User: The target is a TetR/AcrR family transcriptional regulator C-terminal domain-containing protein: METDLLPTAARLPAWWPPRTTPPRRPPITLEGVLAGVRVPDADPRRWREQLEEATAGLREALLVDPGVARAALESPVCPQGVRVREGMLAIMRVAGLPEATRAAALTRLLLYAIADAAYQHAPDGRHPSLAACRHAPEGRHSRRASAPDAPCGECFRFGLKLLLDGLAAALPDRAG

The starting design is a 65-residue minibinder: MTQKEALKELKKAMDELFKIMFKKAEKKAEKSKDSKKEKKKVEKFREYFYHLLEIFDDIIEELED

A model of the two together, with the target as the first chain:
Amino acid sequence: METDLLPTAARLPAWWPPRTTPPRRPPITLEGVLAGVRVPDADPRRWREQLEEATAGLREALLVDPGVARAALESPVCPQGVRVREGMLAIMRVAGLPEATRAAALTRLLLYAIADAAYQHAPDGRHPSLAACRHAPEGRHSRRASAPDAPCGECFRFGLKLLLDGLAAALPDRAG
Amino acid sequence: MTQKEALKELKKAMDELFKIMFKKAEKKAEKSKDSKKEKKKVEKFREYFYHLLEIFDDIIEELED
């Protein structure tokens, strides 16, 4: 993962192929996309809002390119990925979520965002049963700002609310 | 445990969690002033969620290859 220091030839080991041509332009990478994801500083009075912001922000970042959502699963260990995950774990820890539950909760939120981003990029016919929460049919619908460009953001937020409700129910001090 | 096996277990746990959450959401919708409208929201999300689980299945299967 540290070798993401592209065209840094000064530190290449001898067994790497000789540099013949630098890449013309770096591809869109998961690391680059994740650099834009903001995770707020953990605050126990705002843990629910903070997880919602981080998860939605991650979803938005993953929507920029279909290959990036896939890469989030294939290469989970990169500096920005670690930063995002550690920030979300800190929010959960400060909220009082038990340690045994945090890894599962984090992975559920991450996979939910990844699956939604992949769903939004799914080509026609790949999952023909995916019609229920699509945006309205063509015509002169809501070509307004970003809301129509993120179709079914309503369903994403509804399910995120359910996930966060589940996390809230898992907090021991919250039930007291 | 492999990454694929861990994700299969997590998907199963997520499915079980959401089944509990669906029951609670349905009961809340039944008690609402506009019960039919709220039930439709839950049904719409249920369909969306099971489509997401199918995408999880695709991702998991690709890790096995």

Where do they meet?

Expert: The binder's two helices lie against a mostly helical site. The target offers hydrophobic surface around Leu73, Leu111, Tyr112, Tyr119, Phe158 and Leu162, interspersed with charged residues such as Arg70, Arg108 and Asp116. All structures and binding outcomes here are predictions, with no experimental measurements behind them.

User: Binder Ala6, in helix 1, has no steady contact with the target. Is predicted binding preserved, improved, or reduced following A6R?

Expert: Improved, so this variant becomes the reference, the best design so far and the basis for further mutations. Arg6 finds no steady partner either, leaving the gain unexplained.

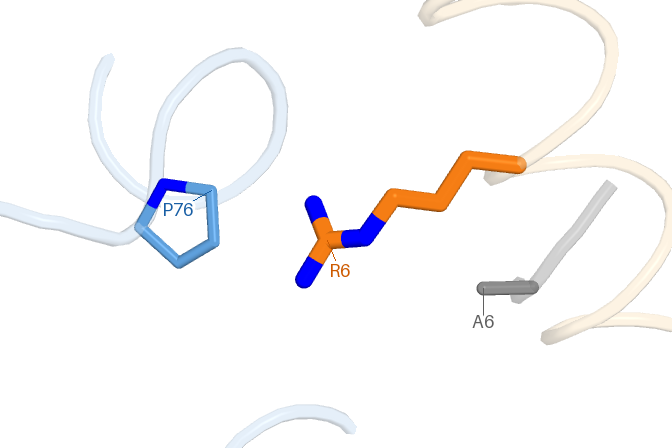
A6R near target Pro76, with the old side chain gray, the new one orange and the target's residues blue. Dashes in these pictures mark polar contacts in a single prediction; a bond that most other predictions lack is treated as absent in the text.

User: Binder Phe45, in helix 2, rests against target Phe158, Gly159 and Leu162. Up, down, or flat: modelled binding after F45M?

Expert: Down. Met45 touches target Cys155 and Phe158, and the binder shifts, separating its Phe18 from target Leu163. A broad ring probably covers the surface over the target's glycine better than a flexible chain does.

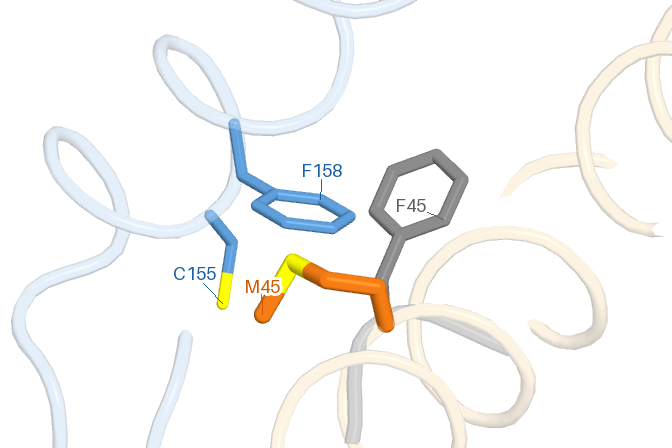
F45M with target Cys155 and Phe158, the old binder superimposed on the new pose.

User: Binder Glu47, in helix 2, has no consistent target partner. Does E47H render the binder less effective at binding in the prediction?

Expert: No, about equally effective, so the reference stays. The pose shifts, but His47 also lacks a partner, which may be why little changes.

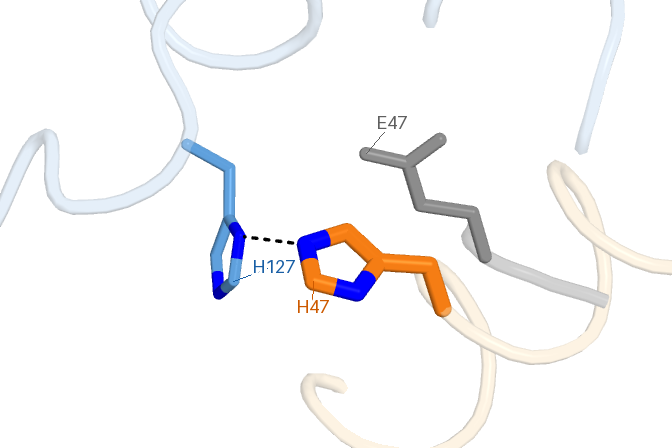
E47H shown with target His127.

User: Binder Phe18, in helix 1, contacts target Tyr112, Gly159 and Leu163. Is computed binding preserved, improved, or reduced following F18V?

Expert: Reduced. Val18 makes no lasting contact, apparently being too short to reach this patch. The binder resettles with its Met21 on target Leu163 and its Phe49 on target Tyr112, which does not seem to compensate.

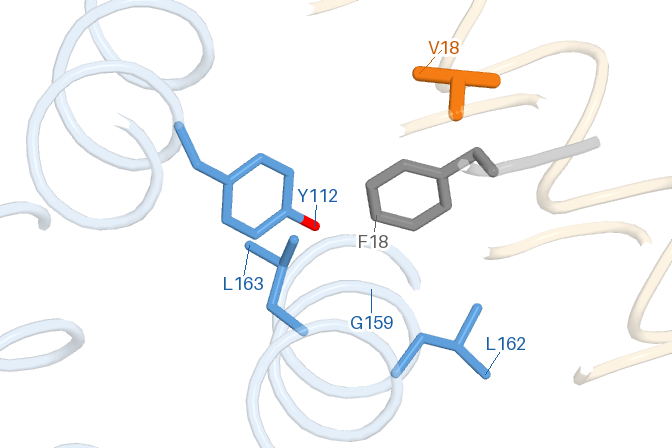
F18V with target Tyr112, Gly159, Leu162 and Leu163.

User: Binder Glu62, late in helix 2, forms a salt bridge with target Arg70 but lies near the like-charged target Glu74. Up, down, or flat: predicted binding after E62I?

Expert: Down. In a shifted pose, Ile62 meets target Leu12, Pro13 and Trp15, and binder Lys44 loses its salt bridge to target Glu154. The new hydrophobic contacts probably fail to repay the lost charge pairing.

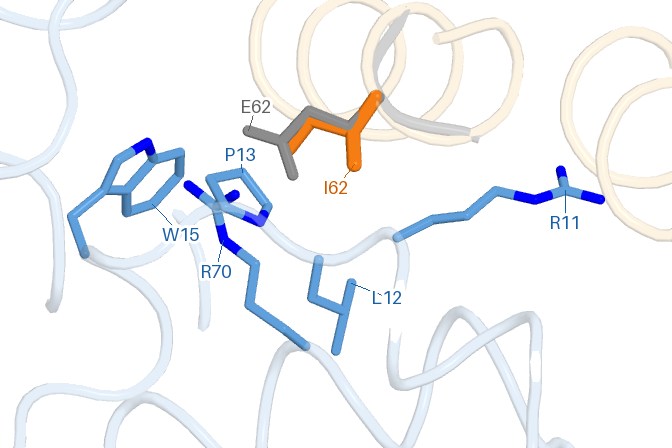
E62I with target Leu12, Pro13, Trp15 and Arg70, the old binder overlaid on the new pose.

User: Binder Lys44, in helix 2, pairs with target Glu154 and leans on target Cys155. Does K44R make the binder less effective in the model?

Expert: No, more effective, and K44R joins A6R in the reference. Arg44 only grazes Cys155, and the salt bridge is gone. The pose shifts: binder Met21 gains target Gly159 and Leu163, and binder Ala25 gains target Phe158, while binder Phe18 leaves target Tyr112 and Leu163. The benefit may come from this reseating of helix 1.

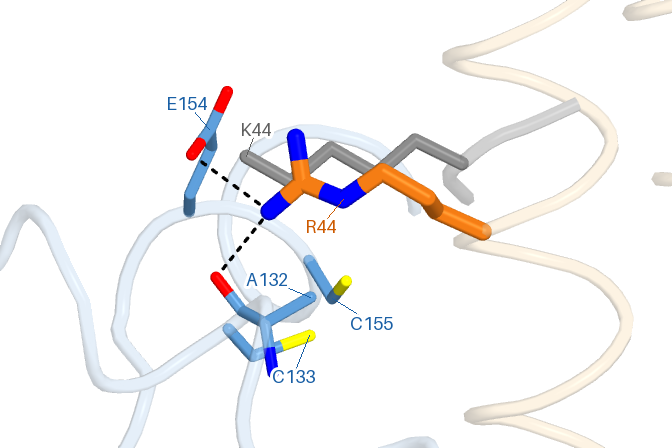
K44R with target Ala132, Cys133, Glu154 and Cys155.

User: In this reference, binder Glu47 still has no steady partner. Is predicted binding preserved, improved, or reduced following E47H here?

Expert: Preserved, and the mutation is not kept. The pose moves, but histidine again makes no lasting contact.

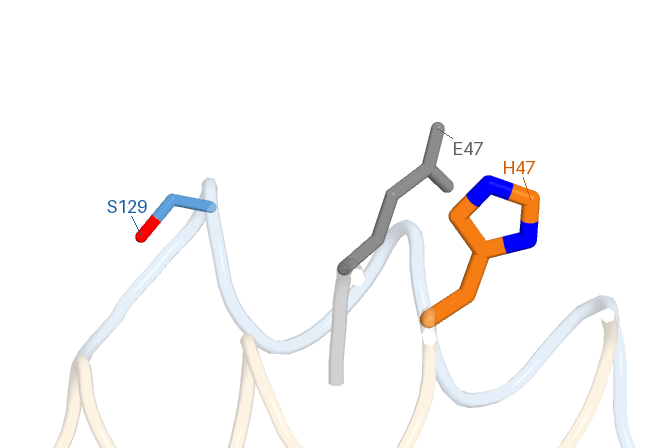
E47H shown with target Ser129.

User: At that same unengaged Glu47, is computed binding up, down, or flat after E47D?

Expert: Down. Asp47 has no partner either, but the binder shifts, losing the contacts of its Met21, Ala25 and Phe49 with target Gly159, Phe158 and Tyr112, respectively. Those losses may matter, though the contacts do not show why a shorter side chain causes them.

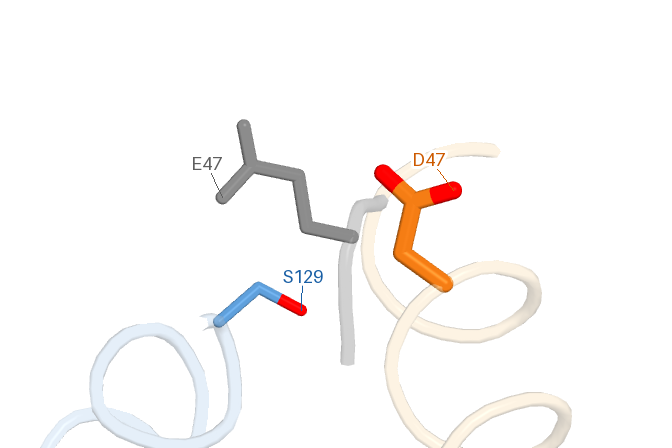
E47D shown with target Ser129.

User: Does E47F, replacing that free glutamate with a large ring, render the binder less effective in the prediction?

Expert: Yes, less effective. Phe47 reaches target Ala132, but the pose changes. As with aspartate, binder Met21 leaves target Gly159 and binder Phe49 leaves target Tyr112, suggesting that the added contact costs more useful packing elsewhere.

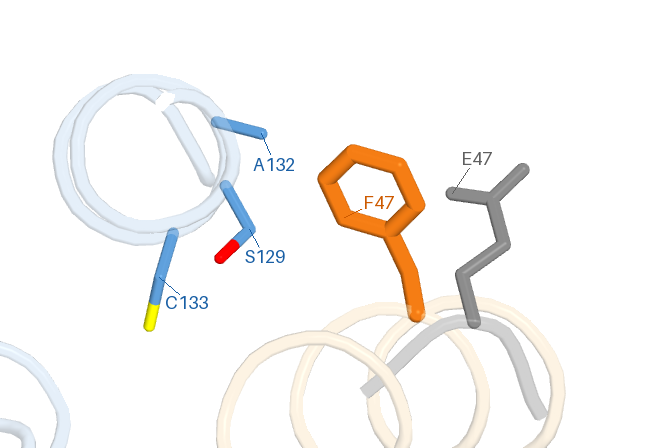
E47F with target Ser129, Ala132 and Cys133.

User: Binder Leu7, in helix 1, sits against target Leu73. Is modelled binding preserved, improved, or reduced following L7V?

Expert: Improved, making the reference A6R/L7V/K44R. Val7 has no steady contact in this variant, and binder Lys28 approaches the like-charged target Lys161. Neither change explains the gain.

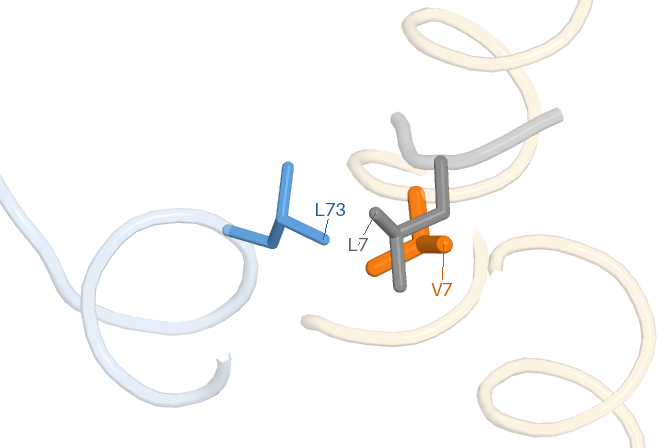
L7V shown with target Leu73.

User: Binder Lys24, in helix 1, makes no regular target contact. Up, down, or flat: predicted binding after K24A?

Expert: Up, and the reference takes on K24A. Ala24 just brushes target Leu162, while binder Met21 gains target Tyr112. Alanine favors helices, and removing a long, charged chain may help this stretch settle against the hydrophobic surface.

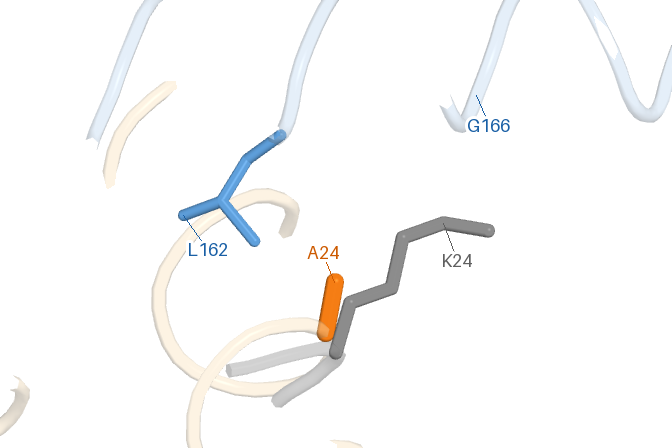
K24A with target Leu162 and Gly166.

User: Binder Tyr48, in helix 2, nestles among target Tyr112, Tyr119, Cys155 and Phe156 and hydrogen-bonds to target Asp116. Does Y48F make the binder less effective in the model?

Expert: Yes, far less effective. Phe48 touches Asp116, Tyr119 and Cys155 but cannot form the hydrogen bond, and helix 1 loses packing on target Leu73, Tyr112 and Ala115. Since only a hydroxyl is removed, that group probably both satisfies the aspartate and positions the ring.

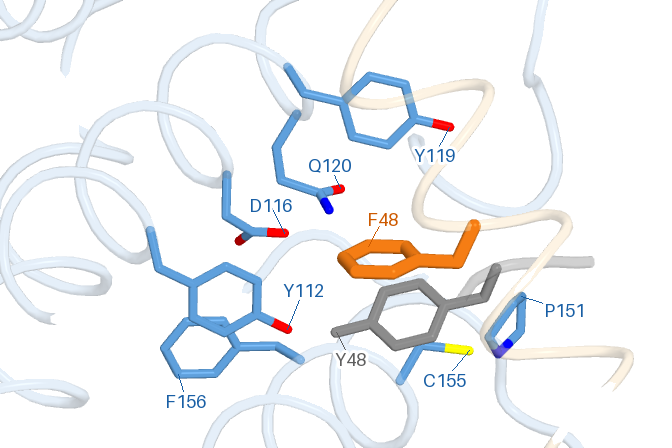
Y48F with target residues including Tyr112, Asp116, Tyr119, Cys155 and Phe156.

User: Binder Met21, in helix 1, spans target Tyr112, Gly159, Leu162 and Leu163. Is computed binding preserved, improved, or reduced following M21T?

Expert: Preserved, and the reference keeps methionine. Thr21 retains only Leu163, but binder Leu17 picks up Tyr112 and Leu163, plausibly covering for its smaller neighbor.

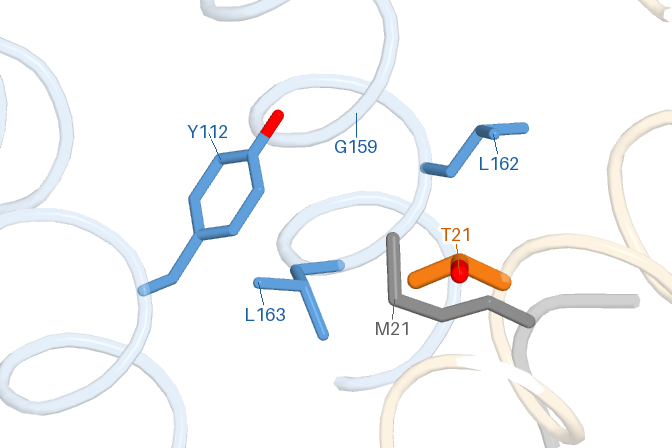
M21T with target Tyr112, Gly159, Leu162 and Leu163.

User: Binder Leu10, in helix 1, touches target Leu73 and Leu111. Up, down, or flat: modelled binding after L10P?

Expert: Down. Pro10 keeps only Leu111, while binder His51 and Phe56 lose target His127 and Leu111, respectively. Proline has less reach and lacks the backbone hydrogen that a helix uses for bonding, so both packing and helix shape may suffer.

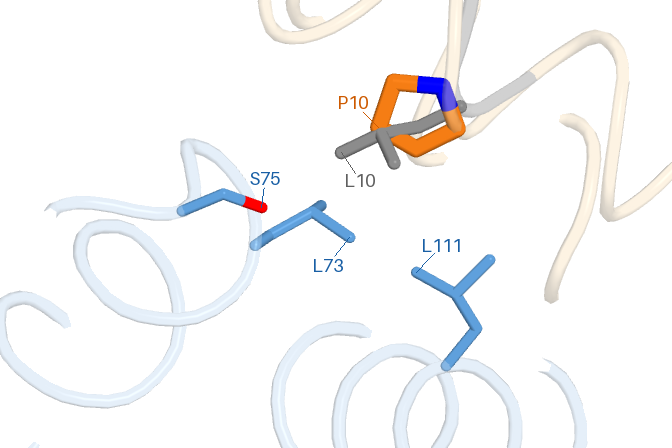
L10P with target Leu73, Ser75 and Leu111.

User: Binder Leu17, in helix 1, lies along target Arg108. Is L17D predicted to render the binder less effective?

Expert: Yes, much less effective. Asp17 stays against Arg108 and even forms a salt bridge, but binder Met21 loses target Tyr112 and Gly159, and binder Leu10 loses target Leu73. Drawing a carboxylate out of water into largely hydrophobic surroundings likely costs more than the bridge returns.

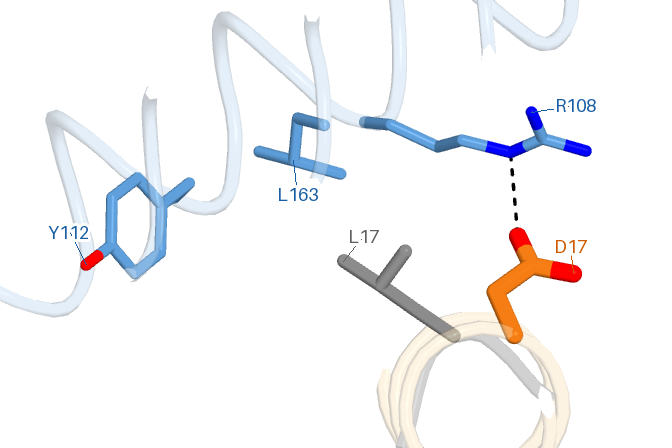
L17D with target Arg108, Tyr112 and Leu163.

User: In the current reference, binder Glu47 hydrogen-bonds to target Ser129 and touches target Leu130. Is predicted binding preserved, improved, or reduced following E47I?

Expert: Preserved, leaving the reference unchanged. Ile47 gives up those contacts, and binder His51 stops packing against target His127, so these loop interactions seem to contribute little.

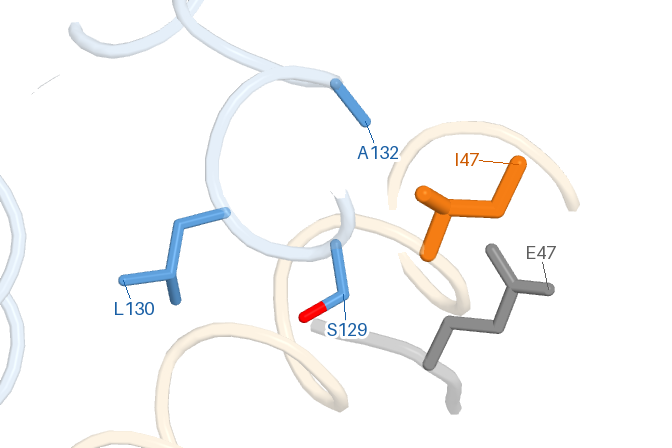
E47I with target Ser129, Leu130 and Ala132.

User: Binder Tyr48 still bonds to target Asp116, amid target Tyr112, Tyr119, Cys155 and Phe156. Up, down, or flat: computed binding after Y48L?

Expert: Sharply down. Leu48 holds only Cys155, and the pose shifts, drawing the start of helix 1 toward target Trp15 and away from target Leu73 and Leu111. With neither ring nor hydroxyl, leucine presumably cannot anchor the binder here.

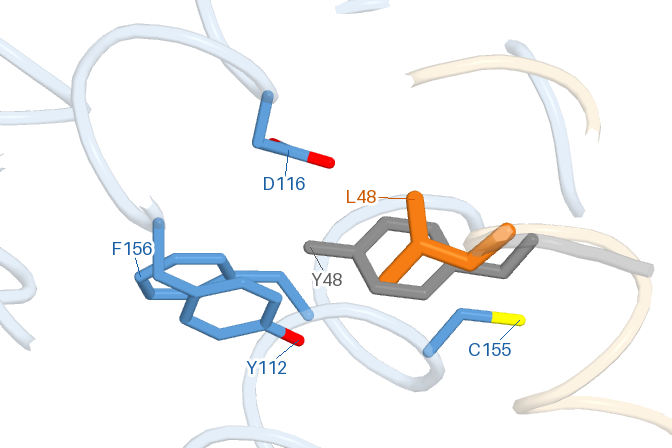
Y48L with target Tyr112, Asp116, Cys155 and Phe156, the old binder superimposed on the new pose.

User: Binder Ile20, in helix 1, only skims target Arg108. Does I20W make the binder less effective in the prediction?

Expert: Yes, less effective. Trp20 reaches target Leu162 and Gly166, but binder Leu10 comes off target Leu73. The bulky ring may disturb how the rest of the helix sits.

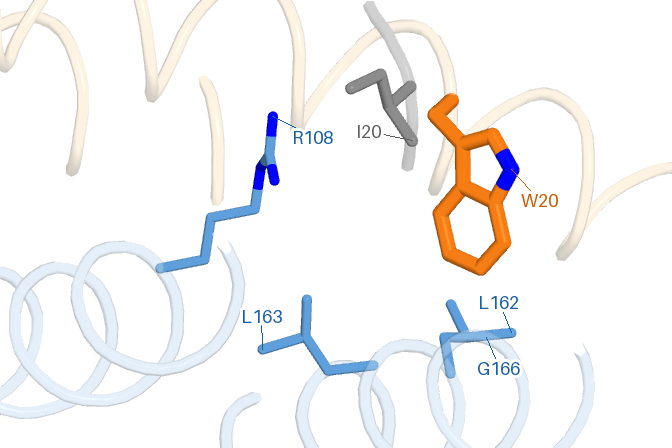
I20W with target Arg108, Leu162, Leu163 and Gly166.

User: Which design comes out best overall?

Expert: The A6R/L7V/K24A/K44R variant, which has a confidently modelled interface and is predicted to bind far better than the start. Its sequence is: MTQKERVKELKKAMDELFKIMFKAAEKKAEKSKDSKKEKKKVERFREYFYHLLEIFDDIIEELED

In this complex, binder Arg6 hydrogen-bonds to the backbone of target Glu74, and binder Val7 rests on the same residue. Neither contact is steady when its mutation first appears, so they are uncertain explanations for those gains.

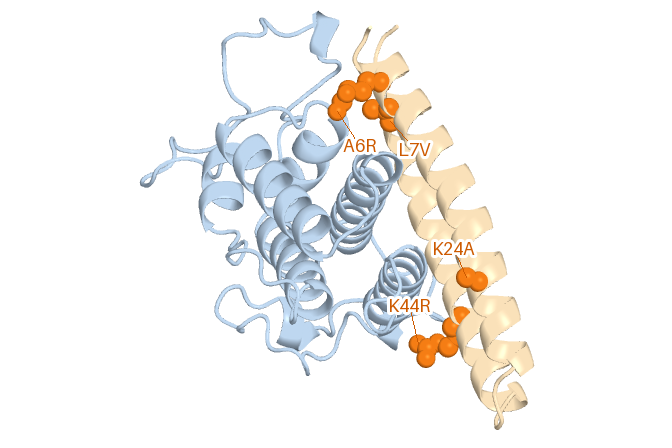
The whole final complex, with the target pale blue, the binder pale orange and the side chains that differ from the start as orange spheres.

User: What does this target want from a binder?

Expert: Above all, the predictions favor tyrosine at binder position 48, with its ring among the target's aromatics and its hydroxyl on target Asp116. Around it they favor hydrophobic packing: binder Phe45 over target Phe158, Gly159 and Leu162, binder Leu10 against target Leu73 and Leu111, and binder Leu17 along target Arg108. They also prefer phenylalanine to valine at binder position 18, at least in the earlier pose, and a glutamate at position 62 to pair with target Arg70.

The predicted gains come at the margins, from arginine at binder positions 6 and 44 and smaller side chains at 7 and 24. Position 21 tolerates threonine, and position 47 accepts histidine or isoleucine but fares worse with aspartate or phenylalanine.

The predictions argue against trimming the binder's aromatic anchors, and against proline at position 10, aspartate at 17 or tryptophan at 20. A new contact, even a salt bridge, can be a poor trade when established packing is lost elsewhere.